The target is pantothenate synthetase from Actinomycetes.

Target sequence, whose residues are cited without a prefix: MKFIVEVAFPLEPFNTYVRKGTAGAKIGEVLGAIKPEVMYFTDNGVGRGALMIVEVDSASQVPHVTEPLMLNFDASVHYRVAMAPEELQSAGLERYAAG

Starting antibody Fv, with the heavy (H:) and light (L:) chains each numbered sequentially: VH: EVQLQESGPSLVKPSQTLSLTCSVTGDSITNGSWSWIRKFPGNKLEYMGYINNYGYTGYHPSLKSRISITRDTSKNQYYLQLNSVTTEDTATYYCASVDAEVWGAGTTVTVSS VL: DIVLTQSPATLSVTPGDSVSLSCRASQSIHSQLHWYQQKSHESPRLLIKYGRTLESGIPSRFSGSGSGTDFTLSINSVETEDFGMYFCQQDYDDFDTFGGGTKLEIK

Modelled complex:
Amino acid sequence: MKFIVEVAFPLEPFNTYVRKGTAGAKIGEVLGAIKPEVMYFTDNGVGRGALMIVEVDSASQVPHVTEPLMLNFDASVHYRVAMAPEELQSAGLERYAAG
Amino acid sequence: EVQLQESGPSLVKPSQTLSLTCSVTGDSITNGSWSWIRKFPGNKLEYMGYINNYGYTGYHPSLKSRISITRDTSKNQYYLQLNSVTTEDTATYYCASVDAEVWGAGTTVTVSS
Amino acid sequence: DIVLTQSPATLSVTPGDSVSLSCRASQSIHSQLHWYQQKSHESPRLLIKYGRTLESGIPSRFSGSGSGTDFTLSINSVETEDFGMYFCQQDYDDFDTFGGGTKLEIK
Repeated sequence: MKFIVEVAFPLEPFNTYVRKGTAGAKIGEVLGAIKPEVMYFTDNGVGRGALMIVEVDSASQVPHVTEPLMLNFDASVHYRVAMAPEELQSAGLERYAAG
Repeated sequence: EVQLQESGPSLVKPSQTLSLTCSVTGDSITNGSWSWIRKFPGNKLEYMGYINNYGYTGYHPSLKSRISITRDTSKNQYYLQLNSVTTEDTATYYCASVDAEVWGAGTTVTVSS
Repeated sequence: DIVLTQSPATLSVTPGDSVSLSCRASQSIHSQLHWYQQKSHESPRLLIKYGRTLESGIPSRFSGSGSGTDFTLSINSVETEDFGMYFCQQDYDDFDTFGGGTKLEIK
């Protein structure tokens, strides 16, 4: 199942990683663990953040996405289920049209 | 594999400048960030400062007025200068990667007249 | 400065004992605490990063726990090669600091 994952990075420790020149390596380590389908750095309404699409087999796999972000960056992580167009098409919406 | 080695004098007189060299092998120093750390008699460790992969530095506030960390990318070396030393600067000096996964062997510097 | 207080200063144990070493921060550093071992005449060696993550090549008898202000390094069944100094270090801000160290010695 797919999730949209929204990440907010506090100024610290991220700023310290930037000043020391370790931010790129730290990001690479975390993304290597998560392996998102797609990722963008962007403002999530509170400054430094990211959006990513991840696929996991079950809800019990969600911490494998969230924990690396929280532990390495002290990040706030929010997620919601995402539905691909073909998944919506397979939902059988025609059953509601008689109505 | 990345290796670090300190070199410099083992004895420095008070009020002089302590100058140490760290020679880096196994990678270019521009691919990493590098630090100086010292251990005092009595096993106290102090993080002195760093030079990042872009050449910018950060220093411990207690040393900021007298420390300088520089690098020479053509020699693959980075340097510590500590001005106006006193006997309280007697320590073993280490160069290390900023993430502290790689350390030099350390060099003991005594400040004495 | 963020002060790290390590306790006890010295642990005297027999090989095979299990021990816990404490590091307390003067303010919350979240998970930004790292543990180092330094044996006599050797350079410090990173054991645990970010409070609990075991560094590659470090034996599984070492483990770390804690967050915020209270951190623990545990050694399950101490071996003779484990004797030496143990330091905690924080990198939460630009002014990294080390704890005063715990000496692990043979009883």

All structures and binding outcomes described here are predicted from models of the target and binder together, and none is measured.

## Design 1: CDR-H3 and the light-chain loops

The changes are H:alanine 100 to leucine, L:serine 31 to histidine, L:arginine 52 to lysine and L:aspartate 91 to glutamate. Predicted affinity increases over the starting antibody, and this design becomes the running best.

In CDR-L3, L:Asp91 only grazes Thr16 and Lys20, whereas the longer L:Glu91 forms a salt bridge with Lys26 and packs against Tyr17. L:His31 in CDR-L1 and L:Lys52 in CDR-L2 turn glancing contacts with Leu71 into packing. L:Lys52 also pairs with Glu67, and the unchanged L:Tyr50 gains a hydrogen bond to Asn72. Position H:100 has no lasting target contact in either form. Better charge pairing and fuller coverage of Leu71 are plausible causes, but no single change can be credited.

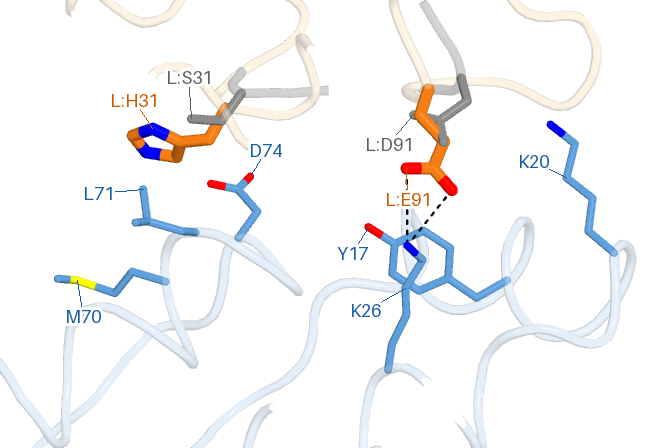
L:aspartate 91 to glutamate and L:serine 31 to histidine are shown near Tyr17, Lys26 and Leu71, with old side chains gray, new ones orange and target residues blue. Each close-up shows one of several predicted models, with close polar atoms joined by dashes; only those that persist from model to model count as bonds in the text.

## Design 2: L:30, L:52, L:93 and L:94

This design combines L:histidine 30 to glutamate, L:lysine 52 to alanine, L:aspartate 93 to threonine and L:aspartate 94 to alanine. Predicted affinity decreases, and the changes are discarded.

The model finds no reliable binding arrangement, so only the former contacts offer clues. L:His30 in CDR-L1 hydrogen-bonds to Asp74, which would probably repel a glutamate. The alanines cannot reproduce the salt bridges from L:Lys52 to Glu67 or from L:Asp94 to Arg19, while L:Asp93 has little contact to lose. How the loss divides among these changes is unknown.

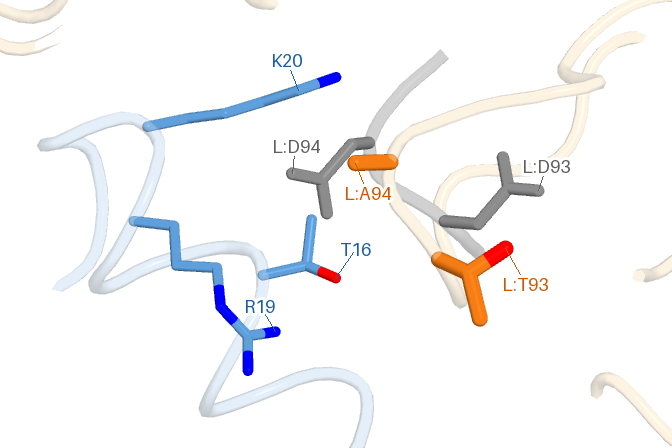
L:aspartate 94 to alanine and L:aspartate 93 to threonine appear beside Thr16, Arg19 and Lys20.

## Design 3: H:53 and L:50

With H:asparagine 53 to serine and L:tyrosine 50 to leucine, predicted affinity is essentially unchanged. Design 1 remains the running best.

L:Tyr50 in CDR-L2 hydrogen-bonds to Lys26 and Asn72 and packs against Leu71 and Asn72. Leucine keeps only the packing, which suggests that nonpolar bulk matters more here than the hydroxyl. In CDR-H2, the serine gives up only a faint contact with Gly21.

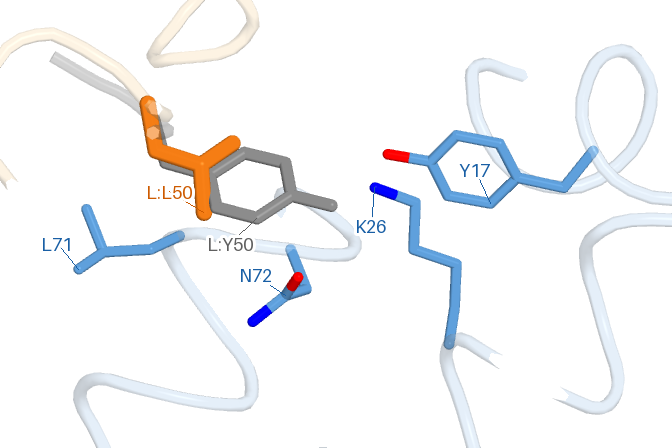
L:tyrosine 50 to leucine is drawn with Tyr17, Lys26, Leu71 and Asn72.

## Design 4: H:33, H:50, H:52 and L:94

The changes are H:serine 33 to phenylalanine, H:tyrosine 50 to threonine, H:asparagine 52 to tyrosine and L:aspartate 94 to lysine. Predicted affinity decreases sharply, and none is kept.

No dependable complex emerges. In the running best, H:Ser33 in CDR-H1 and H:Asn52 in CDR-H2 hydrogen-bond to the backbone of Lys20 and Arg19, respectively, and H:Tyr50 packs against Lys20. Aromatic rings may be too large for such close approaches to a helix backbone, and threonine offers less packing surface than tyrosine. L:Lys94 would also bring a positive charge toward Arg19.

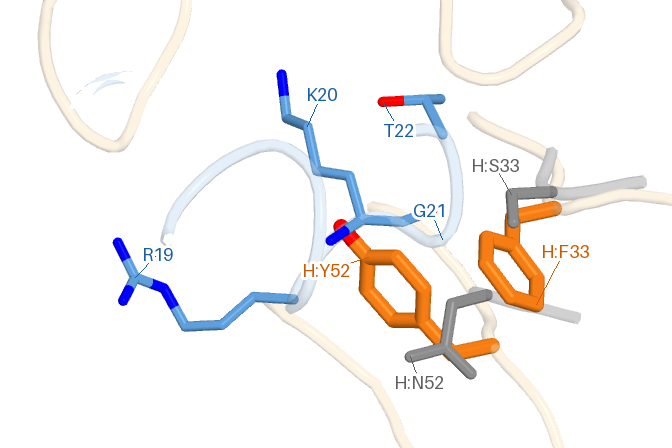
H:asparagine 52 to tyrosine and H:serine 33 to phenylalanine are overlaid on the earlier design's pose, near Arg19, Lys20, Gly21 and Thr22.

## Design 5: L:93 and L:94

Changing L:aspartate 93 to tyrosine and L:aspartate 94 to tyrosine leaves predicted affinity about level, so the running best stands.

L:Asp94 in CDR-L3 pairs with Arg19 and hydrogen-bonds to Thr16 and Lys20. L:Tyr94 instead packs against Arg19 and uses its backbone to bond to Thr16, while L:Tyr93 stays marginal. Elsewhere, H:Tyr50 gains a hydrogen bond to the Arg19 backbone, and L:Gln32 bonds to the backbone of Leu71 and Asn72. The salt bridge thus seems replaceable, perhaps because an aromatic ring also suits arginine.

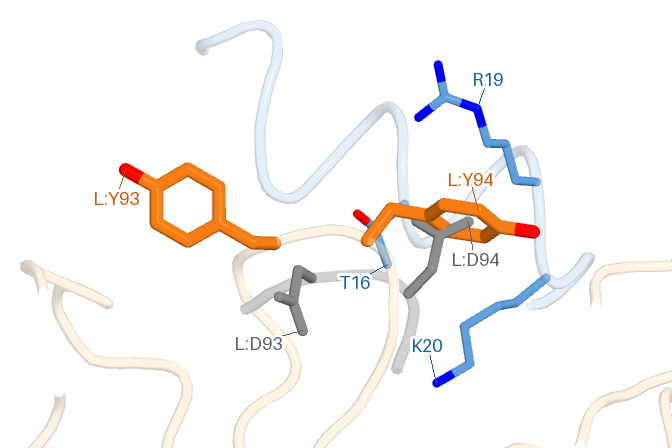
L:aspartate 94 to tyrosine and L:aspartate 93 to tyrosine are shown with Thr16, Arg19 and Lys20.

## Design 6: L:32 and L:96

Here L:glutamine 32 to threonine accompanies L:aspartate 96 to leucine. A large decrease in predicted affinity follows, and both are dropped.

The binder can no longer be placed with confidence. L:Gln32 in CDR-L1 packs against Pro13 and hydrogen-bonds to Tyr17, which the shorter threonine may not reach. L:Asp96 in CDR-L3 forms a salt bridge with Lys20 that leucine cannot supply. Either loss could contribute.

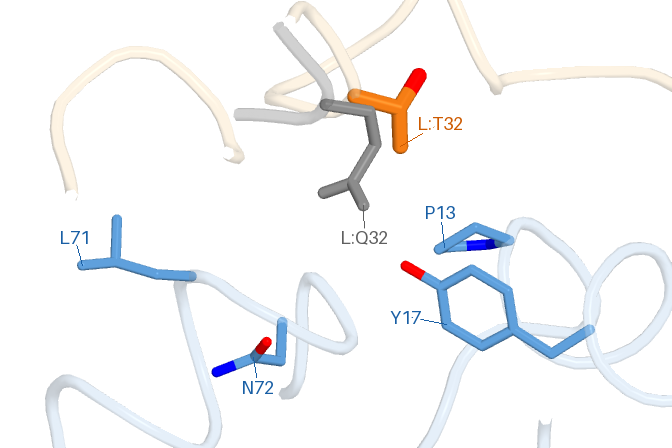
L:glutamine 32 to threonine is shown among Pro13, Tyr17, Leu71 and Asn72.

## Design 7: L:96

The only change is L:aspartate 96 to tyrosine. Predicted affinity decreases, leaving design 1 as the running best.

The model again yields no trustworthy pose, this time from a single substitution. Tyrosine removes the negative charge that pairs with Lys20 and adds considerable bulk. Together with design 6, this suggests that Lys20 needs a compact acidic partner here.

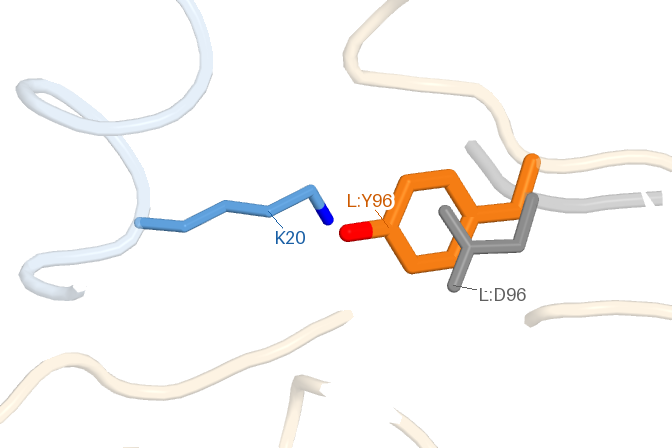
L:aspartate 96 to tyrosine is drawn next to Lys20.

## Design 8: H:56 and L:31

This design changes H:tyrosine 56 to asparagine and L:histidine 31 to serine. Predicted affinity holds roughly steady, and neither change is adopted.

Position H:56 in CDR-H2 makes no persistent target contact with either residue. Restoring serine at L:31 reduces the packing on Leu71 to a light touch, and L:Lys52 stops packing there too, while L:Gln32 gains a hydrogen bond to the Leu71 backbone. Unless these effects offset each other, the histidine probably contributes little to the gain in design 1.

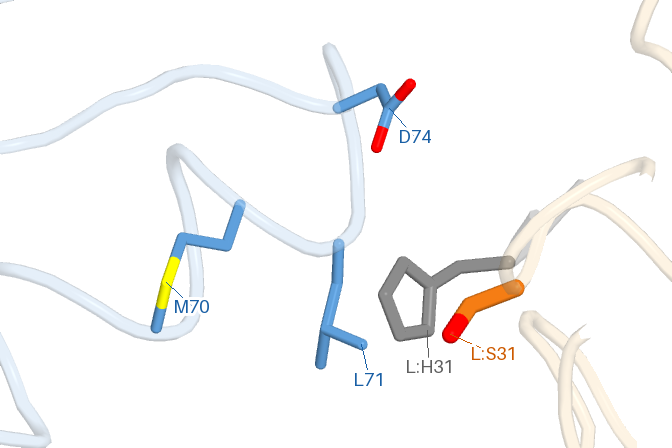
L:histidine 31 to serine appears with Met70, Leu71 and Asp74.

## Design 9: L:51 and L:93

With L:glycine 51 to alanine and L:aspartate 93 to threonine, predicted affinity increases. Both are carried forward in the new running best.

Neither residue gains a contact: L:51 in CDR-L2 stays clear of the target, and L:93 still only brushes Thr16 and Lys20. However, L:Gln32 now hydrogen-bonds to the backbone of Leu71 and Asn72, while the L:Tyr50 bond to Asn72 and the L:Lys52 salt bridge to Glu67 disappear. The L:Gln32 bonds also appear in design 5 without benefit, so the contacts do not fully explain the gain. Alanine may steady its loop by being less flexible than glycine.

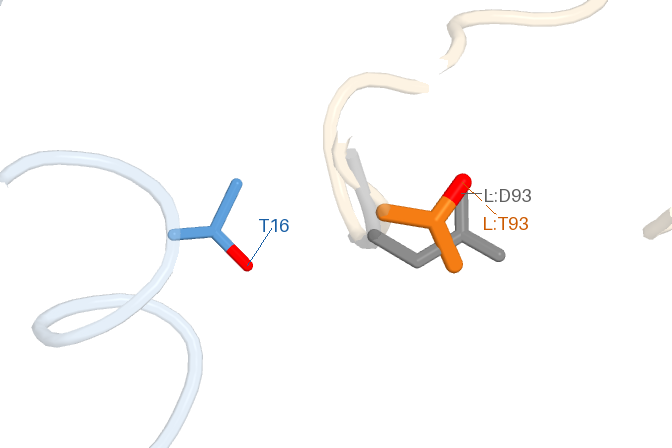
L:aspartate 93 to threonine is shown beside Thr16.

## Design 10: L:29

A single change, L:isoleucine 29 to valine, is made in CDR-L1. Predicted affinity increases, and the valine joins the running best.

Neither side chain has a stable contact with the target, so the contacts give no explanation. The slightly smaller residue may alter how the loop settles and presents L:His30 and L:Gln32.

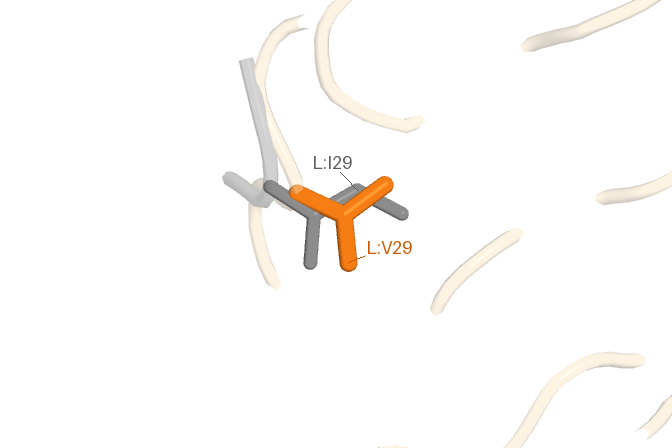
L:isoleucine 29 to valine is shown with no target residue near enough to draw.

## Design 11: L:32 and L:91

The changes are L:glutamine 32 to glutamate and L:glutamate 91 to tyrosine. Predicted affinity decreases steeply, and design 10 remains the running best.

No convincing bound structure is obtained. Glutamate has nearly the shape of glutamine but lacks its hydrogen-bond donor, so it would poorly match the backbone carbonyls of Leu71 and Asn72. Tyrosine at L:91 forfeits the salt bridge to Lys26 and may crowd the site. The two effects cannot be separated.

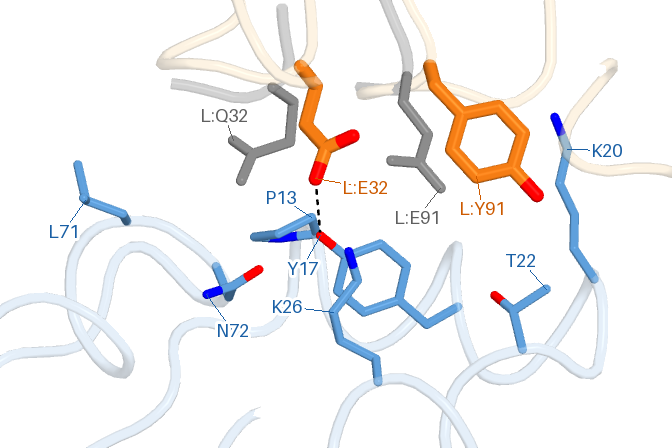
L:glutamine 32 to glutamate and L:glutamate 91 to tyrosine are drawn with Pro13, Tyr17, Lys26, Leu71 and Asn72.

## Design 12: H:98 and L:30

This design pairs H:valine 98 to alanine with L:histidine 30 to lysine. Predicted affinity increases, making it the running best.

L:Lys30 keeps the packing against Asp74 and replaces the histidine's hydrogen bond with a salt bridge. A preference for positive charge here would also fit the glutamate result in design 2. In CDR-H3, H:Val98 packs against Lys20, whereas alanine only skims Lys20 and Thr22. The framework residue H:Tyr47 now packs against Lys20, and L:Glu91 against Tyr17, so the smaller side chain may let the interface settle differently. Either change could be responsible.

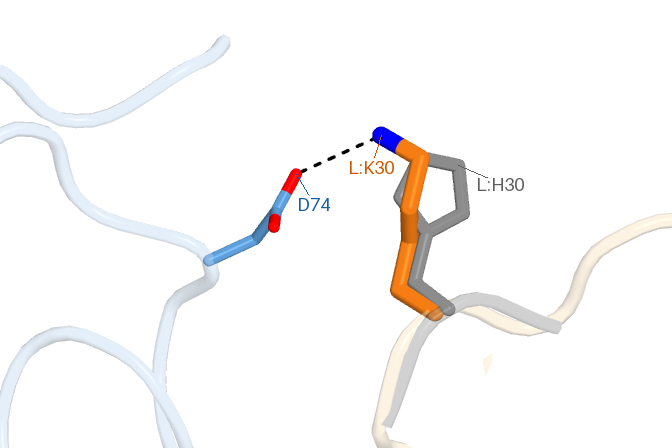
L:histidine 30 to lysine is shown next to Asp74.

## Design 13: H:50 and H:53

In CDR-H2, the changes are H:tyrosine 50 to isoleucine and H:asparagine 53 to arginine. The result is a large decrease in predicted affinity, and both are set aside.

H:Tyr50 packs against Arg19 and Lys20, but isoleucine reaches only Lys20. H:Arg53, like the asparagine, scarcely meets Gly21, though it adds positive charge near a basic patch. H:Asn52 loses its bond to the Arg19 backbone, and H:Ser33 and H:Tyr47 lose packing on Gly21 and Lys20, respectively. New interactions with Lys20, from the H:Ala98 backbone and the L:Glu91 side chain, apparently do not compensate.

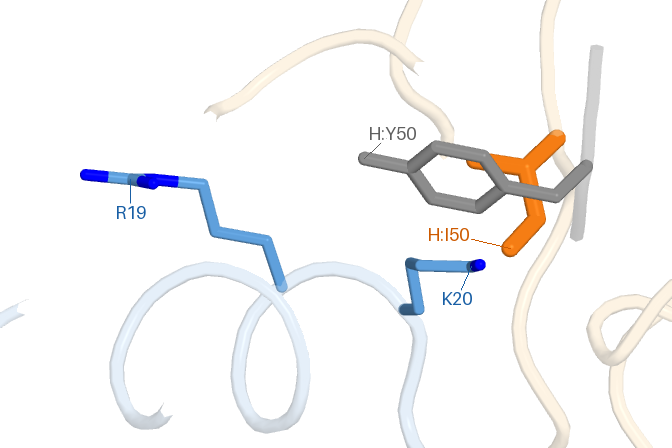
H:tyrosine 50 to isoleucine appears with Arg19 and Lys20.

## Design 14: H:50, H:53, L:31 and L:92

The changes are H:tyrosine 50 to histidine, H:asparagine 53 to glycine, L:histidine 31 to proline and L:tyrosine 92 to histidine. Predicted affinity decreases markedly, so design 12 stays the running best.

H:His50 packs against Lys20 but misses Arg19, and H:Tyr47 and H:Asn52 also lose their packing on Lys20. In CDR-L3, L:Tyr92 lies against Glu12 and Pro13 and bonds to Thr16 through its backbone, whereas histidine retains only a slight contact with Thr16. L:Pro31 still packs against Leu71, and H:Gly53 stays off the target. L:Tyr50 gains a bond to Asn72, and L:Asp94 trades its bond to Lys20 for one to Thr16. The lost tyrosine surfaces are a plausible cause, though neither is tested alone.

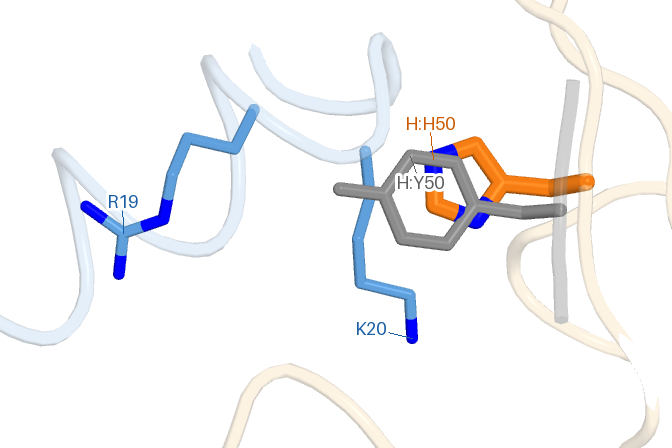
H:tyrosine 50 to histidine is drawn beside Arg19 and Lys20.

## Design 15: L:91, L:92, L:94 and L:96

CDR-L3 receives L:glutamate 91 to aspartate, L:tyrosine 92 to isoleucine, L:aspartate 94 to lysine and L:aspartate 96 to glutamate. Predicted affinity decreases greatly, and the changes are not retained.

The model cannot settle on a complex. L:Asp91 may fall short of Lys26, as it does in the starting antibody, and L:Glu96 may be too long for the existing pairing with Lys20. Isoleucine removes the ring lying against Glu12 and Pro13, and L:Lys94 would face Arg19 with a like charge. Any of these could contribute.

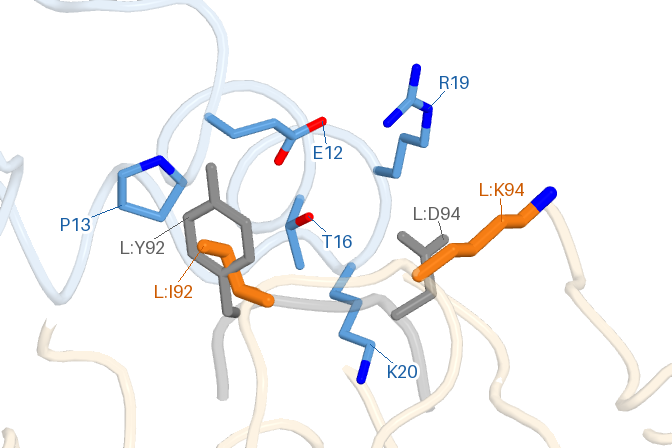
L:aspartate 94 to lysine and L:tyrosine 92 to isoleucine are shown with Glu12, Pro13, Thr16, Arg19 and Lys20.

## The resulting antibody and the target's preferences

Design 12 is the best overall, carrying the changes from designs 1, 9, 10 and 12. Its interface is modelled with confidence, and its predicted affinity is far above that of the starting antibody.

Final sequence: VH: EVQLQESGPSLVKPSQTLSLTCSVTGDSITNGSWSWIRKFPGNKLEYMGYINNYGYTGYHPSLKSRISITRDTSKNQYYLQLNSVTTEDTATYYCASADLEVWGAGTTVTVSS VL: DIVLTQSPATLSVTPGDSVSLSCRASQSVKHQLHWYQQKSHESPRLLIKYAKTLESGIPSRFSGSGSGTDFTLSINSVETEDFGMYFCQQEYTDFDTFGGGTKLEIK

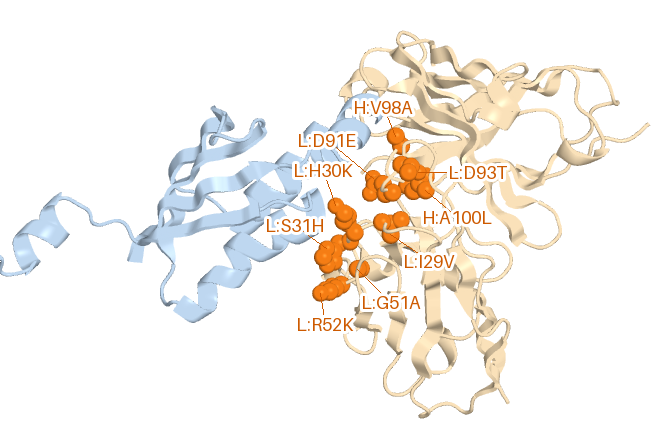
The whole final complex is shown with the target pale blue, the binder pale orange and side chains that differ from the start as orange spheres.

The predictions favor a binder that complements the basic helical surface formed by Arg19, Lys20 and Lys26. Aspartate at L:96, facing Lys20, has the most direct support, and glutamate at L:91 supplies the reach to Lys26. Opposite Arg19, L:94 accepts aspartate or tyrosine. The target's acidic residues are met by L:Lys30 at Asp74 and the framework residue L:Lys49 at Glu29. H:Glu101 also lies near Glu29, a possible repulsion that remains untested.

Around these charges, the models favor tyrosine at H:50 against Arg19 and Lys20, tyrosine at L:92 against Glu12 and Pro13, and glutamine at L:32 linking Tyr17 to the backbone of Leu71 and Asn72. Small polar residues at H:33 and H:52 suit the target backbone from Arg19 to Gly21. These preferences are inferred from combined changes. L:31, L:50 and L:93 appear more tolerant, and valine at L:29 helps without touching the target.

The predictions argue against removing the acid at L:96, shrinking the tyrosines at H:50 and L:92, crowding H:33 and H:52 with rings, or replacing L:Gln32. They also disfavor like charges across the interface, such as lysine at L:94 or glutamate at L:30.